# Nanobody variants against a DUF3301 protein

The target is a DUF3301 domain-containing protein from Gammaproteobacteria.

Target sequence: MTWLMILLMLAAPAIAYWSAGRAAAELAVHHGRRACYHAGVQWLDQSVHLVKVRLRRSESGWLGWERHFRFEYSSGGEDRRAGLVIMHGRALAGLVGPMPEEASVH

Starting nanobody, numbered sequentially along the chain: EVQLVESGGGLVQPGGSLTLSCAASGFTFSIAQMAWYRQAPGKKRELVAGINILGSTKYMDSVKGRFTISRDNAKNSVYLQMNSLRAEDTAVYYCAAMGYSEREGLYWGQGTLVTVSS

Predicted complex (target, then binder):
Amino acid sequence: MTWLMILLMLAAPAIAYWSAGRAAAELAVHHGRRACYHAGVQWLDQSVHLVKVRLRRSESGWLGWERHFRFEYSSGGEDRRAGLVIMHGRALAGLVGPMPEEASVH
Amino acid sequence: EVQLVESGGGLVQPGGSLTLSCAASGFTFSIAQMAWYRQAPGKKRELVAGINILGSTKYMDSVKGRFTISRDNAKNSVYLQMNSLRAEDTAVYYCAAMGYSEREGLYWGQGTLVTVSS
């Protein structure tokens, strides 16, 4: 009885952690896809990979999980380049990705 | 609203130097990739130099070693130091930002003219 209650109490923060991680990953996919679209490059594998998690204070001072999601893209179809989406909780904390080499004004 | 205001353009002799500045507002500068593009008459707007949020830089081949891009997140500004200027560097130079919050895409300033002529 008490062991089951203890297990359930430990499960809640684990579920919250995983749920936040999945939500952040979904947002990271959105940001990476948009970055590749605007740069005119091909996003490879259609996914992101979590490569770093750390506890970090935001610019507003709140502690939260900072997650680094790696994605890959190709500008010519022969190369494979890495990009990074940095999320702090559900907020975009940064993006390292492609820049268009030529641009037109629409 | 996003604003990018370029300054520092002008007339300079070949071999001279010029520093372009771009003041940014209306977005979170520290999480934006910044770049300088240029457009010569009759040509497409092309990337000259870029700098990401980690400080890593990229340059077009013809300006490598002559131009240096830098950013100052405290001043919401990006700079392009142009040395050993040549006539072919004559163009309108545009500051560009990748907006990542609610405003995705490439944002442009109005441009600053750089003329390299004797």
């Amino acid at each position: 009885m008490t062991w089951l209650m203890i297990l359930l109490m430990l499960a809640a923060p684990a579920i919250a952690y995983w749920s936040a991680g999945r939500a952040a990953a979904e947002l990271a996919v959105h940001h990476g896809r948009r970055a590749c679209y605007h740069a005119g490059v091909q996003w490879l594998d259609q996914s992101v990979h979590l490569v770093k998690v750390r506890l970090r204070r935001s610019e507003s001072g709140w502690l939260g999980w900072e997650r680094h999601f790696r994605f890959e893209y190709s500008s010519g179809g022969e190369d494979r380049r890495a990009g990074l989406v940095i999320m702090h909780g559900r907020a975009l904390a940064g993006l390292v990705g492609p820049m268009p080499e030529e641009a037109s004004v629409h | 609203e996003v604003q990018l205001v370029e300054s520092g353009g002008g007339l300079v002799q070949p071999g001279g130097s010029l520093t372009l500045s771009c003041a940014a507002s209306g977005f979170t500068f520290s999480i934006a990739q910044m770049a300088w593009y240029r457009q010569a008459p009759g040509k497409k707007r092309e990337l000259v130099a870029g700098i990401n949020i980690l400080g890593s830089t990229k340059y077009m081949d013809s300006v490598k070693g002559r131009f240096t891009i830098s950013r100052d997140n405290a001043k919401n500004s990006v700079y392009l130091q142009m040395n050993s200027l040549r006539a072919e560097d004559t163009a309108v130079y545009y500051c560009a930002a990748m907006g990542y919050s609610e405003r995705e895409g490439l944002y442009w300033g109005q441009g600053t003219l750089v003329t390299v002529s004797s």

All structures and binding changes here are computational predictions, not laboratory measurements.

1. Gln33Leu/Tyr100Pro ranks lower than the starting nanobody, which remains the current lead. In the binder's CDR1 loop, Gln33 lies against target Val96, Gly97 and Met99 and hydrogen-bonds to the Gly97 backbone, while Tyr100 in CDR3 rests on target Leu95. A leucine side chain cannot form that bond, and proline removes the aromatic ring and constrains the loop. Either could hurt, but the variant has no reliable modelled pose to inspect.

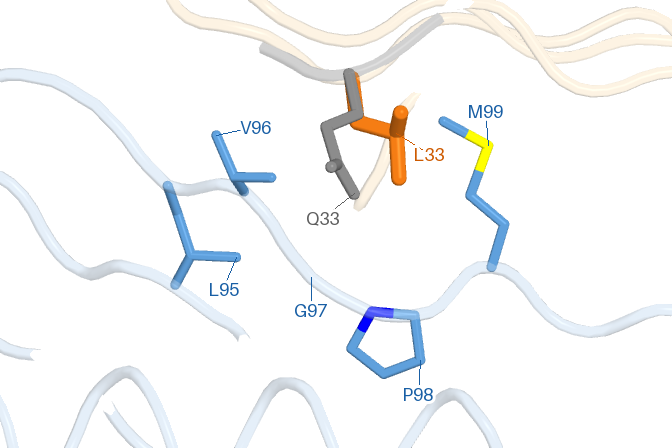
Gln33Leu is laid onto the earlier pose, with the old side chain in gray, the new one in orange and target Leu95 to Met99 in blue. In every panel, a dashed line is a polar contact in that particular model; the text goes by what most predictions agree on, which may be fewer bonds.

2. Ser101Arg leaves the ranking about the same and is not kept. Neither serine nor arginine holds a steady target contact at this CDR3 position. Nearby, binder Met98 picks up target Met99, while binder Tyr100 lets go of target Leu95.

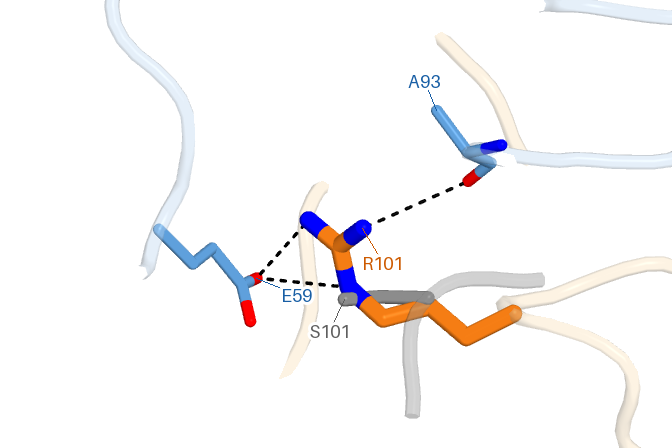
Ser101Arg is shown near target Glu59 and Ala93, with the old binder laid onto the new pose.

3. Asn52Leu is computed to be unfavorable and is dropped. Asn52, in CDR2, sits against target Val96. Leucine might seem a natural partner for valine, but the smaller, polar amide may fit better or help shape the loop. The variant's placement is too uncertain to tell.

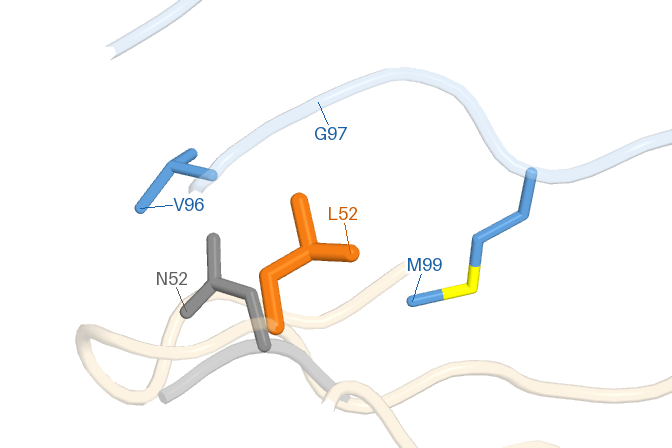
Asn52Leu is laid onto the earlier pose beside target Val96, Gly97 and Met99.

4. Gln33Asn ranks lower than the current lead. The mutation keeps the amide but shortens the side chain by one carbon. No dependable pose emerges, though a reasonable inference is that glutamine's length lets it reach the target's Gly97 backbone while lying along Val96 and Met99.

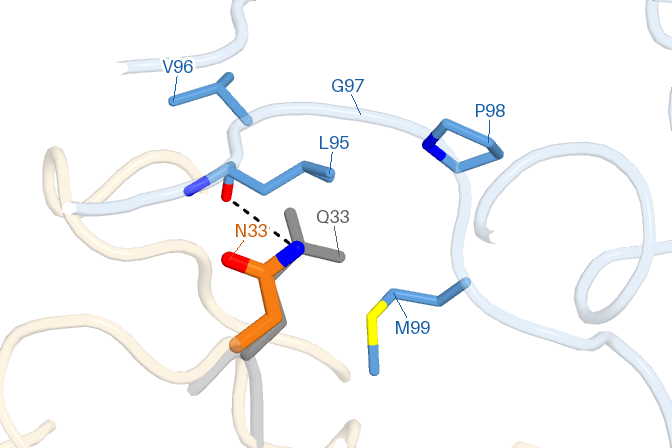
Gln33Asn is shown with target Leu95 to Met99.

5. With Ile53Leu/Lys58Trp, the design ranks lower. In the current lead's CDR2, Ile53 covers the target strand at Gly94, Leu95 and Val96, and Lys58 forms a salt bridge with target Glu101 despite sitting near the target's positive Arg81. Leucine branches differently from isoleucine, and tryptophan replaces charge with bulk. The variant cannot be placed with confidence, and neither mutation can be singled out.

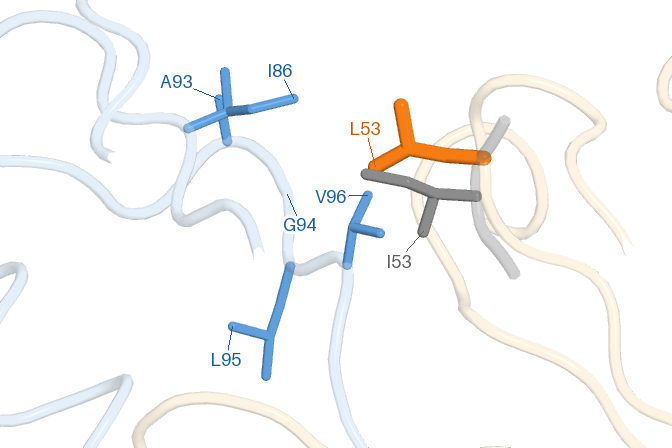
Ile53Leu appears beside target Ile86 and Ala93 to Val96.

6. Ile31Asn/Gln33Met is computed to be unfavorable, and its binding geometry is unresolved. Asparagine puts a polar group where Ile31, in CDR1, meets target Ala93 and Gly94. Methionine has roughly glutamine's length but lacks the amide that bonds to target Gly97. That fits a need for both reach and hydrogen bonding at position 33, although Asn31 may contribute.

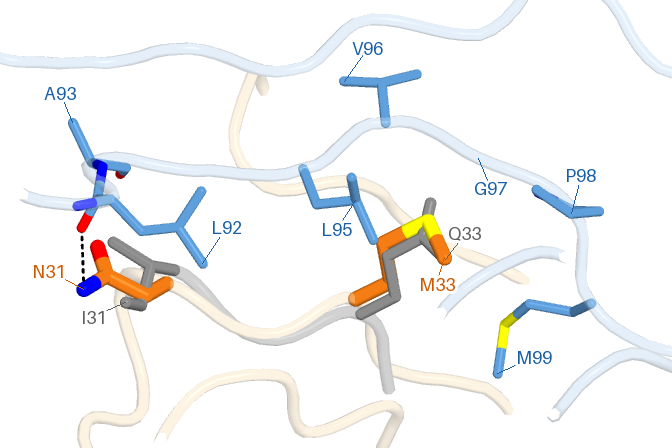
Ile31Asn/Gln33Met is shown with target Leu92, Ala93 and Leu95 to Met99.

7. Ile53Leu/Tyr100Asp ranks lower, so the starting design is still the current lead. Both original side chains touch target Leu95. Reshaping one and turning the other into a small acid plausibly suits this hydrophobic spot poorly, but there is no trustworthy pose to confirm it.

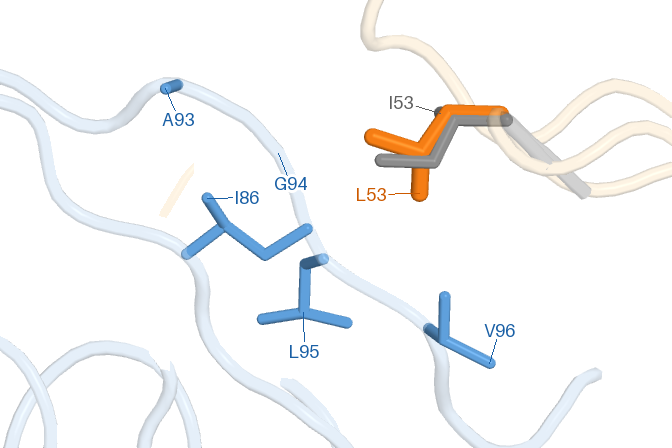
Ile53Leu is laid onto the earlier pose near target Ile86 and Ala93 to Val96.

8. Ser101Arg/Glu104Phe ranks far higher and becomes the current lead. In CDR3, Glu104 gives up its salt bridge with target Arg34, and Phe104 instead lies against both Arg34 and His38 on the target helix. Their flat side-chain groups are good partners for an aromatic ring. Arg101 now forms a salt bridge with target Glu59, rests against target Leu92 and hydrogen-bonds to its backbone, while binder Ile31 loses target Gly94. Since Ser101Arg alone makes little difference, adding Phe104 appears decisive, perhaps by settling the loop where the arginine can engage. Phe104 is not tested without it.

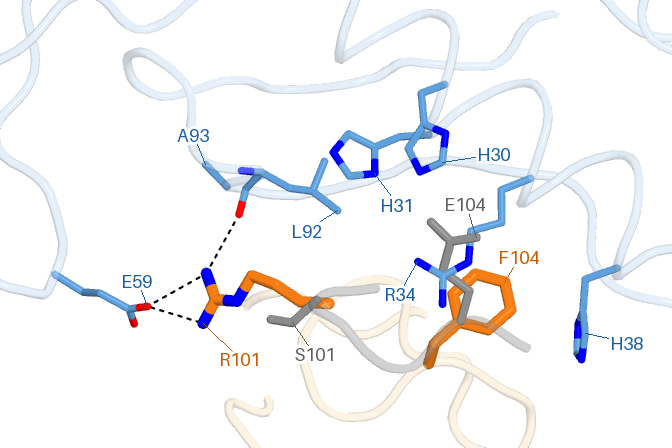
Ser101Arg/Glu104Phe is shown with target residues including Arg34, His38, Glu59 and Leu92.

9. Ile31Lys is computed to be favorable and is carried forward. By now Ile31 only grazes target Ala93, and lysine makes similarly faint contact with target Ala93 and Glu59. A polar residue may suit this marginal position, and Glu59 may offer some attraction, but such light contacts do not settle the reason.

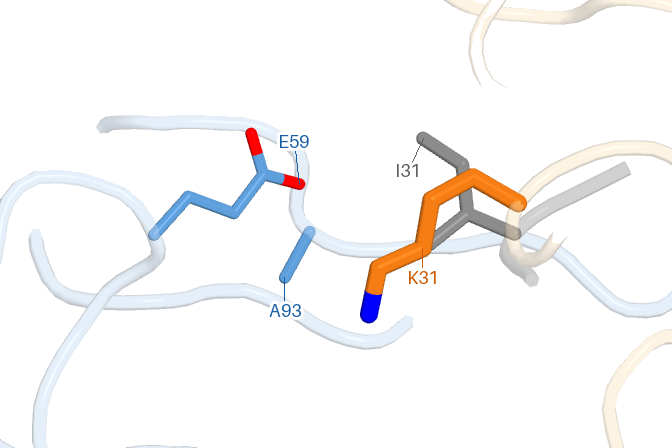
Ile31Lys appears near target Glu59 and Ala93.

10. Lys31Ser/Gly99Leu ranks higher and takes over as the current lead. Ser31 just brushes target Ala93, and CDR3 position 99 has no lasting target contact before or after. Binder Gln33 gains contact with target Met99. Meanwhile, binder Met98 and Leu106 lose their packing against target His38 and Pro100, respectively, and binder Tyr100 loses a hydrogen bond to the target's Pro98 backbone. These contacts do not explain the gain. Replacing glycine might stiffen CDR3, but neither mutation is tested separately.

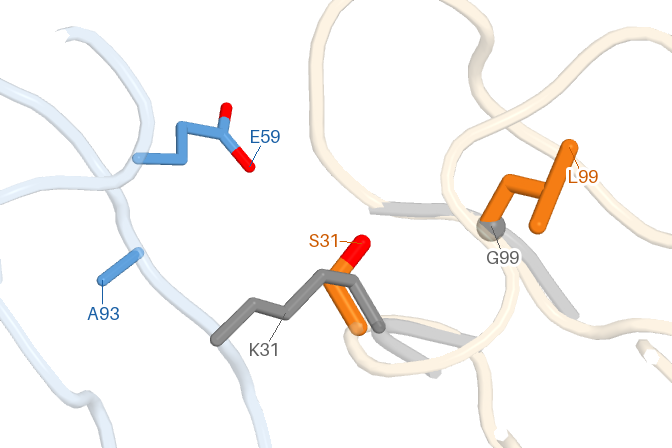
Lys31Ser/Gly99Leu is shown with target Glu59 and Ala93.

11. Tyr100Leu ranks far lower and is discarded. The binder's tyrosine spans target Ala35 on the helix and Leu95 on the strand, whereas leucine meets target Leu92 and Gly94. Binder Ile53 also loses target Leu95, and binder Arg101 loses its salt bridge and backbone hydrogen bond. New contacts from the binder's own Ala35 to target Met99, and from Leu106 to target Pro100, do not compensate. The tyrosine seems to help hold its neighbors in position.

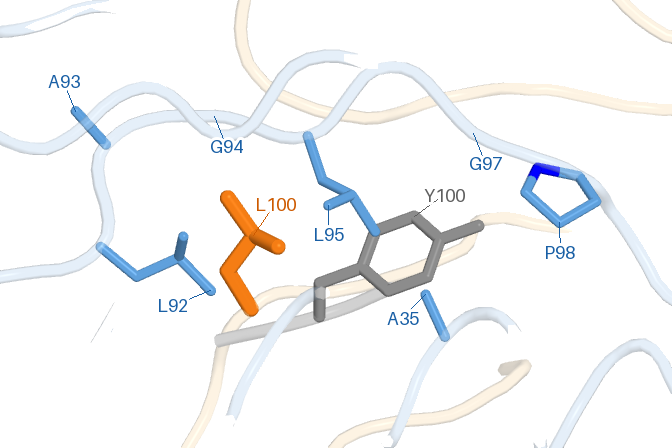
Tyr100Leu is shown among target Ala35, Leu92 to Leu95, Gly97 and Pro98.

12. Leu106Tyr is computed to be roughly neutral, so Leu106 stays. This CDR3 leucine only skims target His38 and Ala103, while tyrosine settles against target His38, Ala39 and Pro100. The binder's framework Tyr37, however, shifts its packing from target Pro100 to Ala103. The larger ring may be redistributing contact more than adding useful contact.

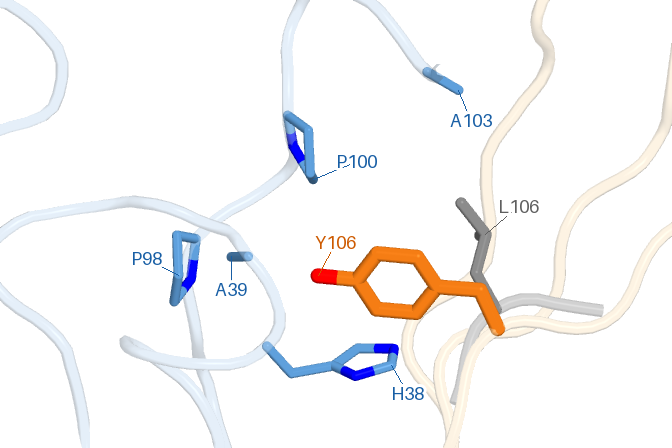
Leu106Tyr appears with target His38, Ala39, Pro98, Pro100 and Ala103.

13. Met98Tyr ranks about level with the current lead and is not adopted. The new CDR3 tyrosine keeps methionine's contact with target Met99 and adds target Pro100, but binder Tyr37 again loses its packing there. The gain and loss may cancel.

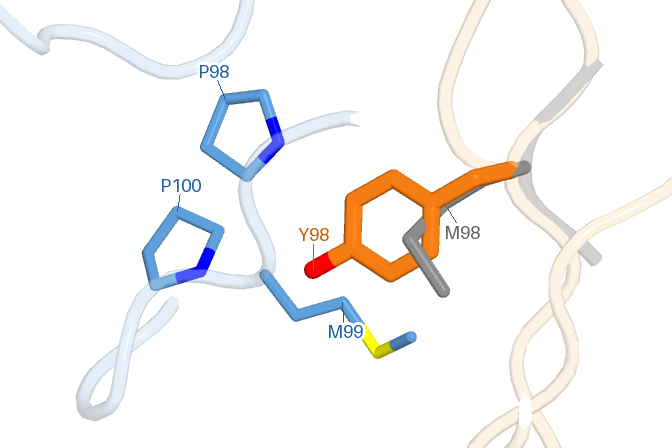
Met98Tyr is shown beside target Pro98, Met99 and Pro100.

14. After Thr28Ser, the ranking is essentially unchanged, and threonine is retained. Either side chain at this CDR1 position makes only glancing contact with target Glu59, so threonine's extra methyl group appears to matter little.

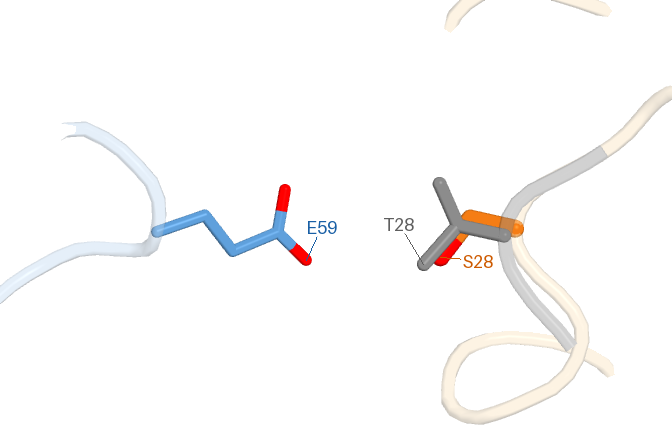
Thr28Ser is shown near target Glu59.

15. Leu54Ile/Gly105Leu is computed to be strongly unfavorable and is set aside. In CDR2, Ile54 preserves leucine's contact with target Val96. In CDR3, Gly105 lightly touches target His38, but Leu105 finds no steady partner. Binder Arg101 loses its hold on target Leu92 and binder Ile53 loses target Leu95, although the backbone of binder Glu102 gains a hydrogen bond to target Arg34. Glycine may allow a loop shape that leucine resists, but Ile54 could share the blame.

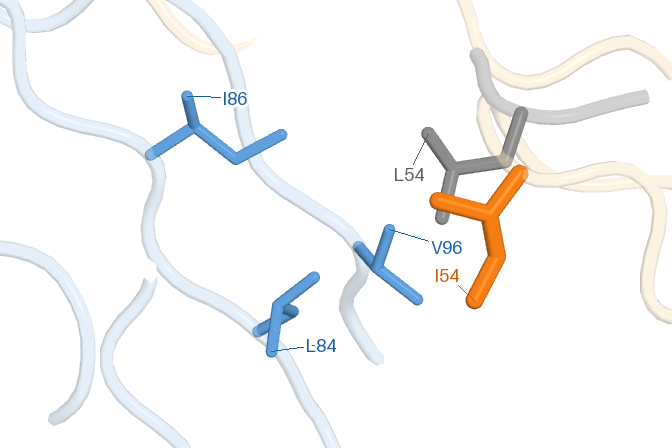
Leu54Ile appears with target Leu84, Ile86 and Val96.

16. Lys58Phe/Arg101Tyr ranks lower, leaving the current lead in place. Phe58 removes the positive charge near target Arg81 but also gives up lysine's contact with target Met99. Tyr101 lies against target His31 and Leu92, without arginine's salt bridge to Glu59 or its bond to the Leu92 backbone. Binder Ser30, Met98 and Leu106 gain contacts with target Glu59, His38 and Pro100, respectively, while binder Tyr37 loses its packing against Pro100. Arginine's lost polar interactions are a plausible cost, though this step does not isolate them.

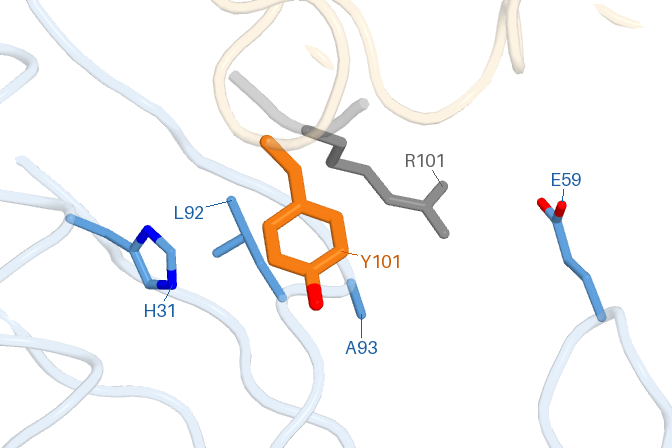
Arg101Tyr is shown with target His31, Glu59, Leu92 and Ala93.

17. Tyr100Asn/Phe104Tyr ranks far lower and is not kept. Tyr104 retains target Arg34 and His38, adds target Ala35 and Leu95, and hydrogen-bonds to His38 through its own backbone. Asn100, however, leaves Ala35 and Leu95 and scarcely reaches target His31 and Leu92. As in step 11, binder Ile53 loses Leu95 and Arg101 loses its polar interactions. That repeated pattern suggests the loss of Tyr100 is the problem, without clearing Tyr104.

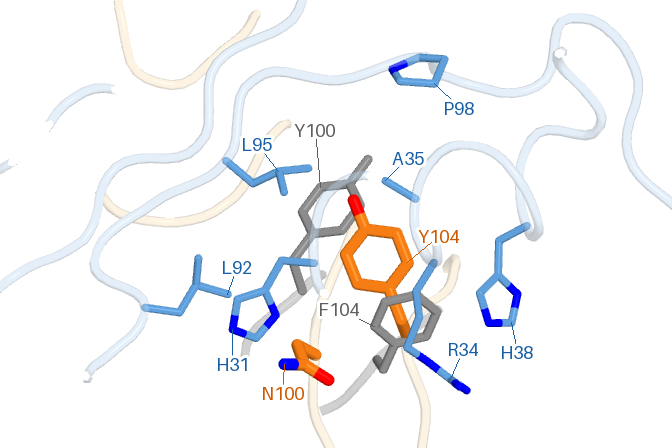
Tyr100Asn/Phe104Tyr appears among target His31, Arg34, Ala35, His38, Leu92 and Leu95.

18. Asn52Leu/Tyr100Leu is computed to be strongly unfavorable, and the nanobody adopts a different pose. Binder position 52 moves from target Val96 to Ile86. Leu100 trades tyrosine's partners, target Ala35 and Leu95, for Leu92 and Gly94, and its backbone hydrogen-bonds to target Arg34. Each mutation ranks lower alone in an earlier step, and combining them brings no rescue.

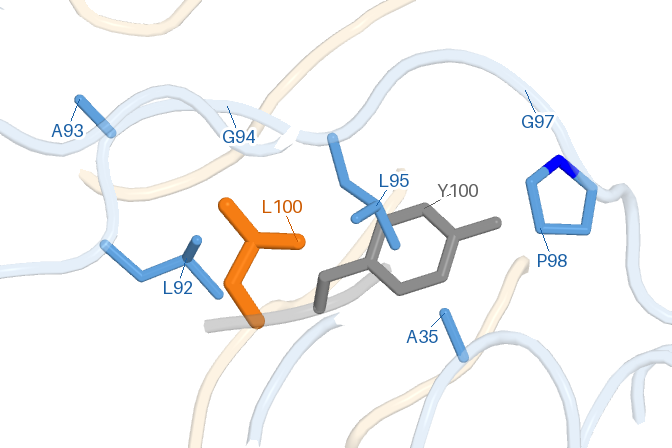
Tyr100Leu is shown with target Ala35, Leu92 to Leu95, Gly97 and Pro98.

The best design overall is the lead from step 10, which carries Ile31Ser/Gly99Leu/Ser101Arg/Glu104Phe relative to the start. It ranks far higher than the starting nanobody, and its interface is predicted with confidence.

Final sequence: EVQLVESGGGLVQPGGSLTLSCAASGFTFSSAQMAWYRQAPGKKRELVAGINILGSTKYMDSVKGRFTISRDNAKNSVYLQMNSLRAEDTAVYYCAAMLYRERFGLYWGQGTLVTVSS

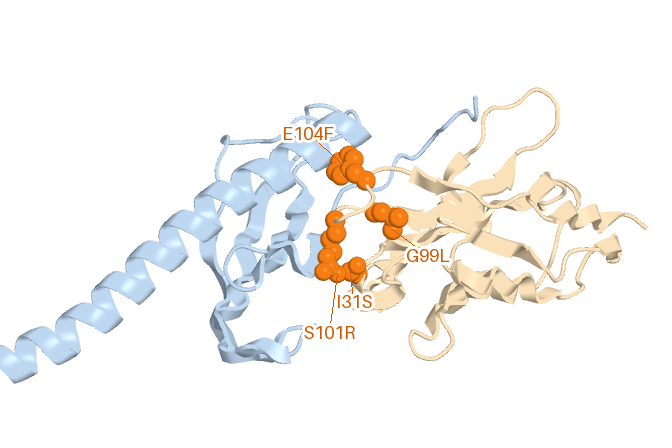
The whole final complex shows the target in pale blue and the binder in pale orange, with side chains that differ from the start as orange spheres.

The predictions favor a binder that follows the target from Leu92 to Val105 and also reaches the helix bearing Arg34 and His38. In CDR3, that means tyrosine at 100 to span helix and strand, phenylalanine at 104 against the helix and, alongside it, arginine at 101 for target Glu59 and the Leu92 backbone. In CDR1, position 33 appears to need glutamine's length and amide to bond with target Gly97. In CDR2, Asn52 and the hydrophobic Ile53 and Leu54 gather around target Val96. The framework contributes too, though it is never varied: Tyr37, Arg45 and Leu47 hydrogen-bond to the target loop's backbone, and Trp108 rests on target Ala103. A polar residue at binder position 31 is also favored, with Ser31 and Leu99 supported only as a pair.

The predictions argue against replacing binder Tyr100 with a smaller, nonaromatic residue, shortening Gln33 or putting leucine at 52. With less certainty, because the mutations come in pairs, they also disfavor removing the Gln33 amide, leucine at 53 or 105, and aromatic residues at 58 or 101. Tyrosine at 98 or 106 touches more of the target without a predicted binding gain, so each new contact is best judged together with what its neighbors lose.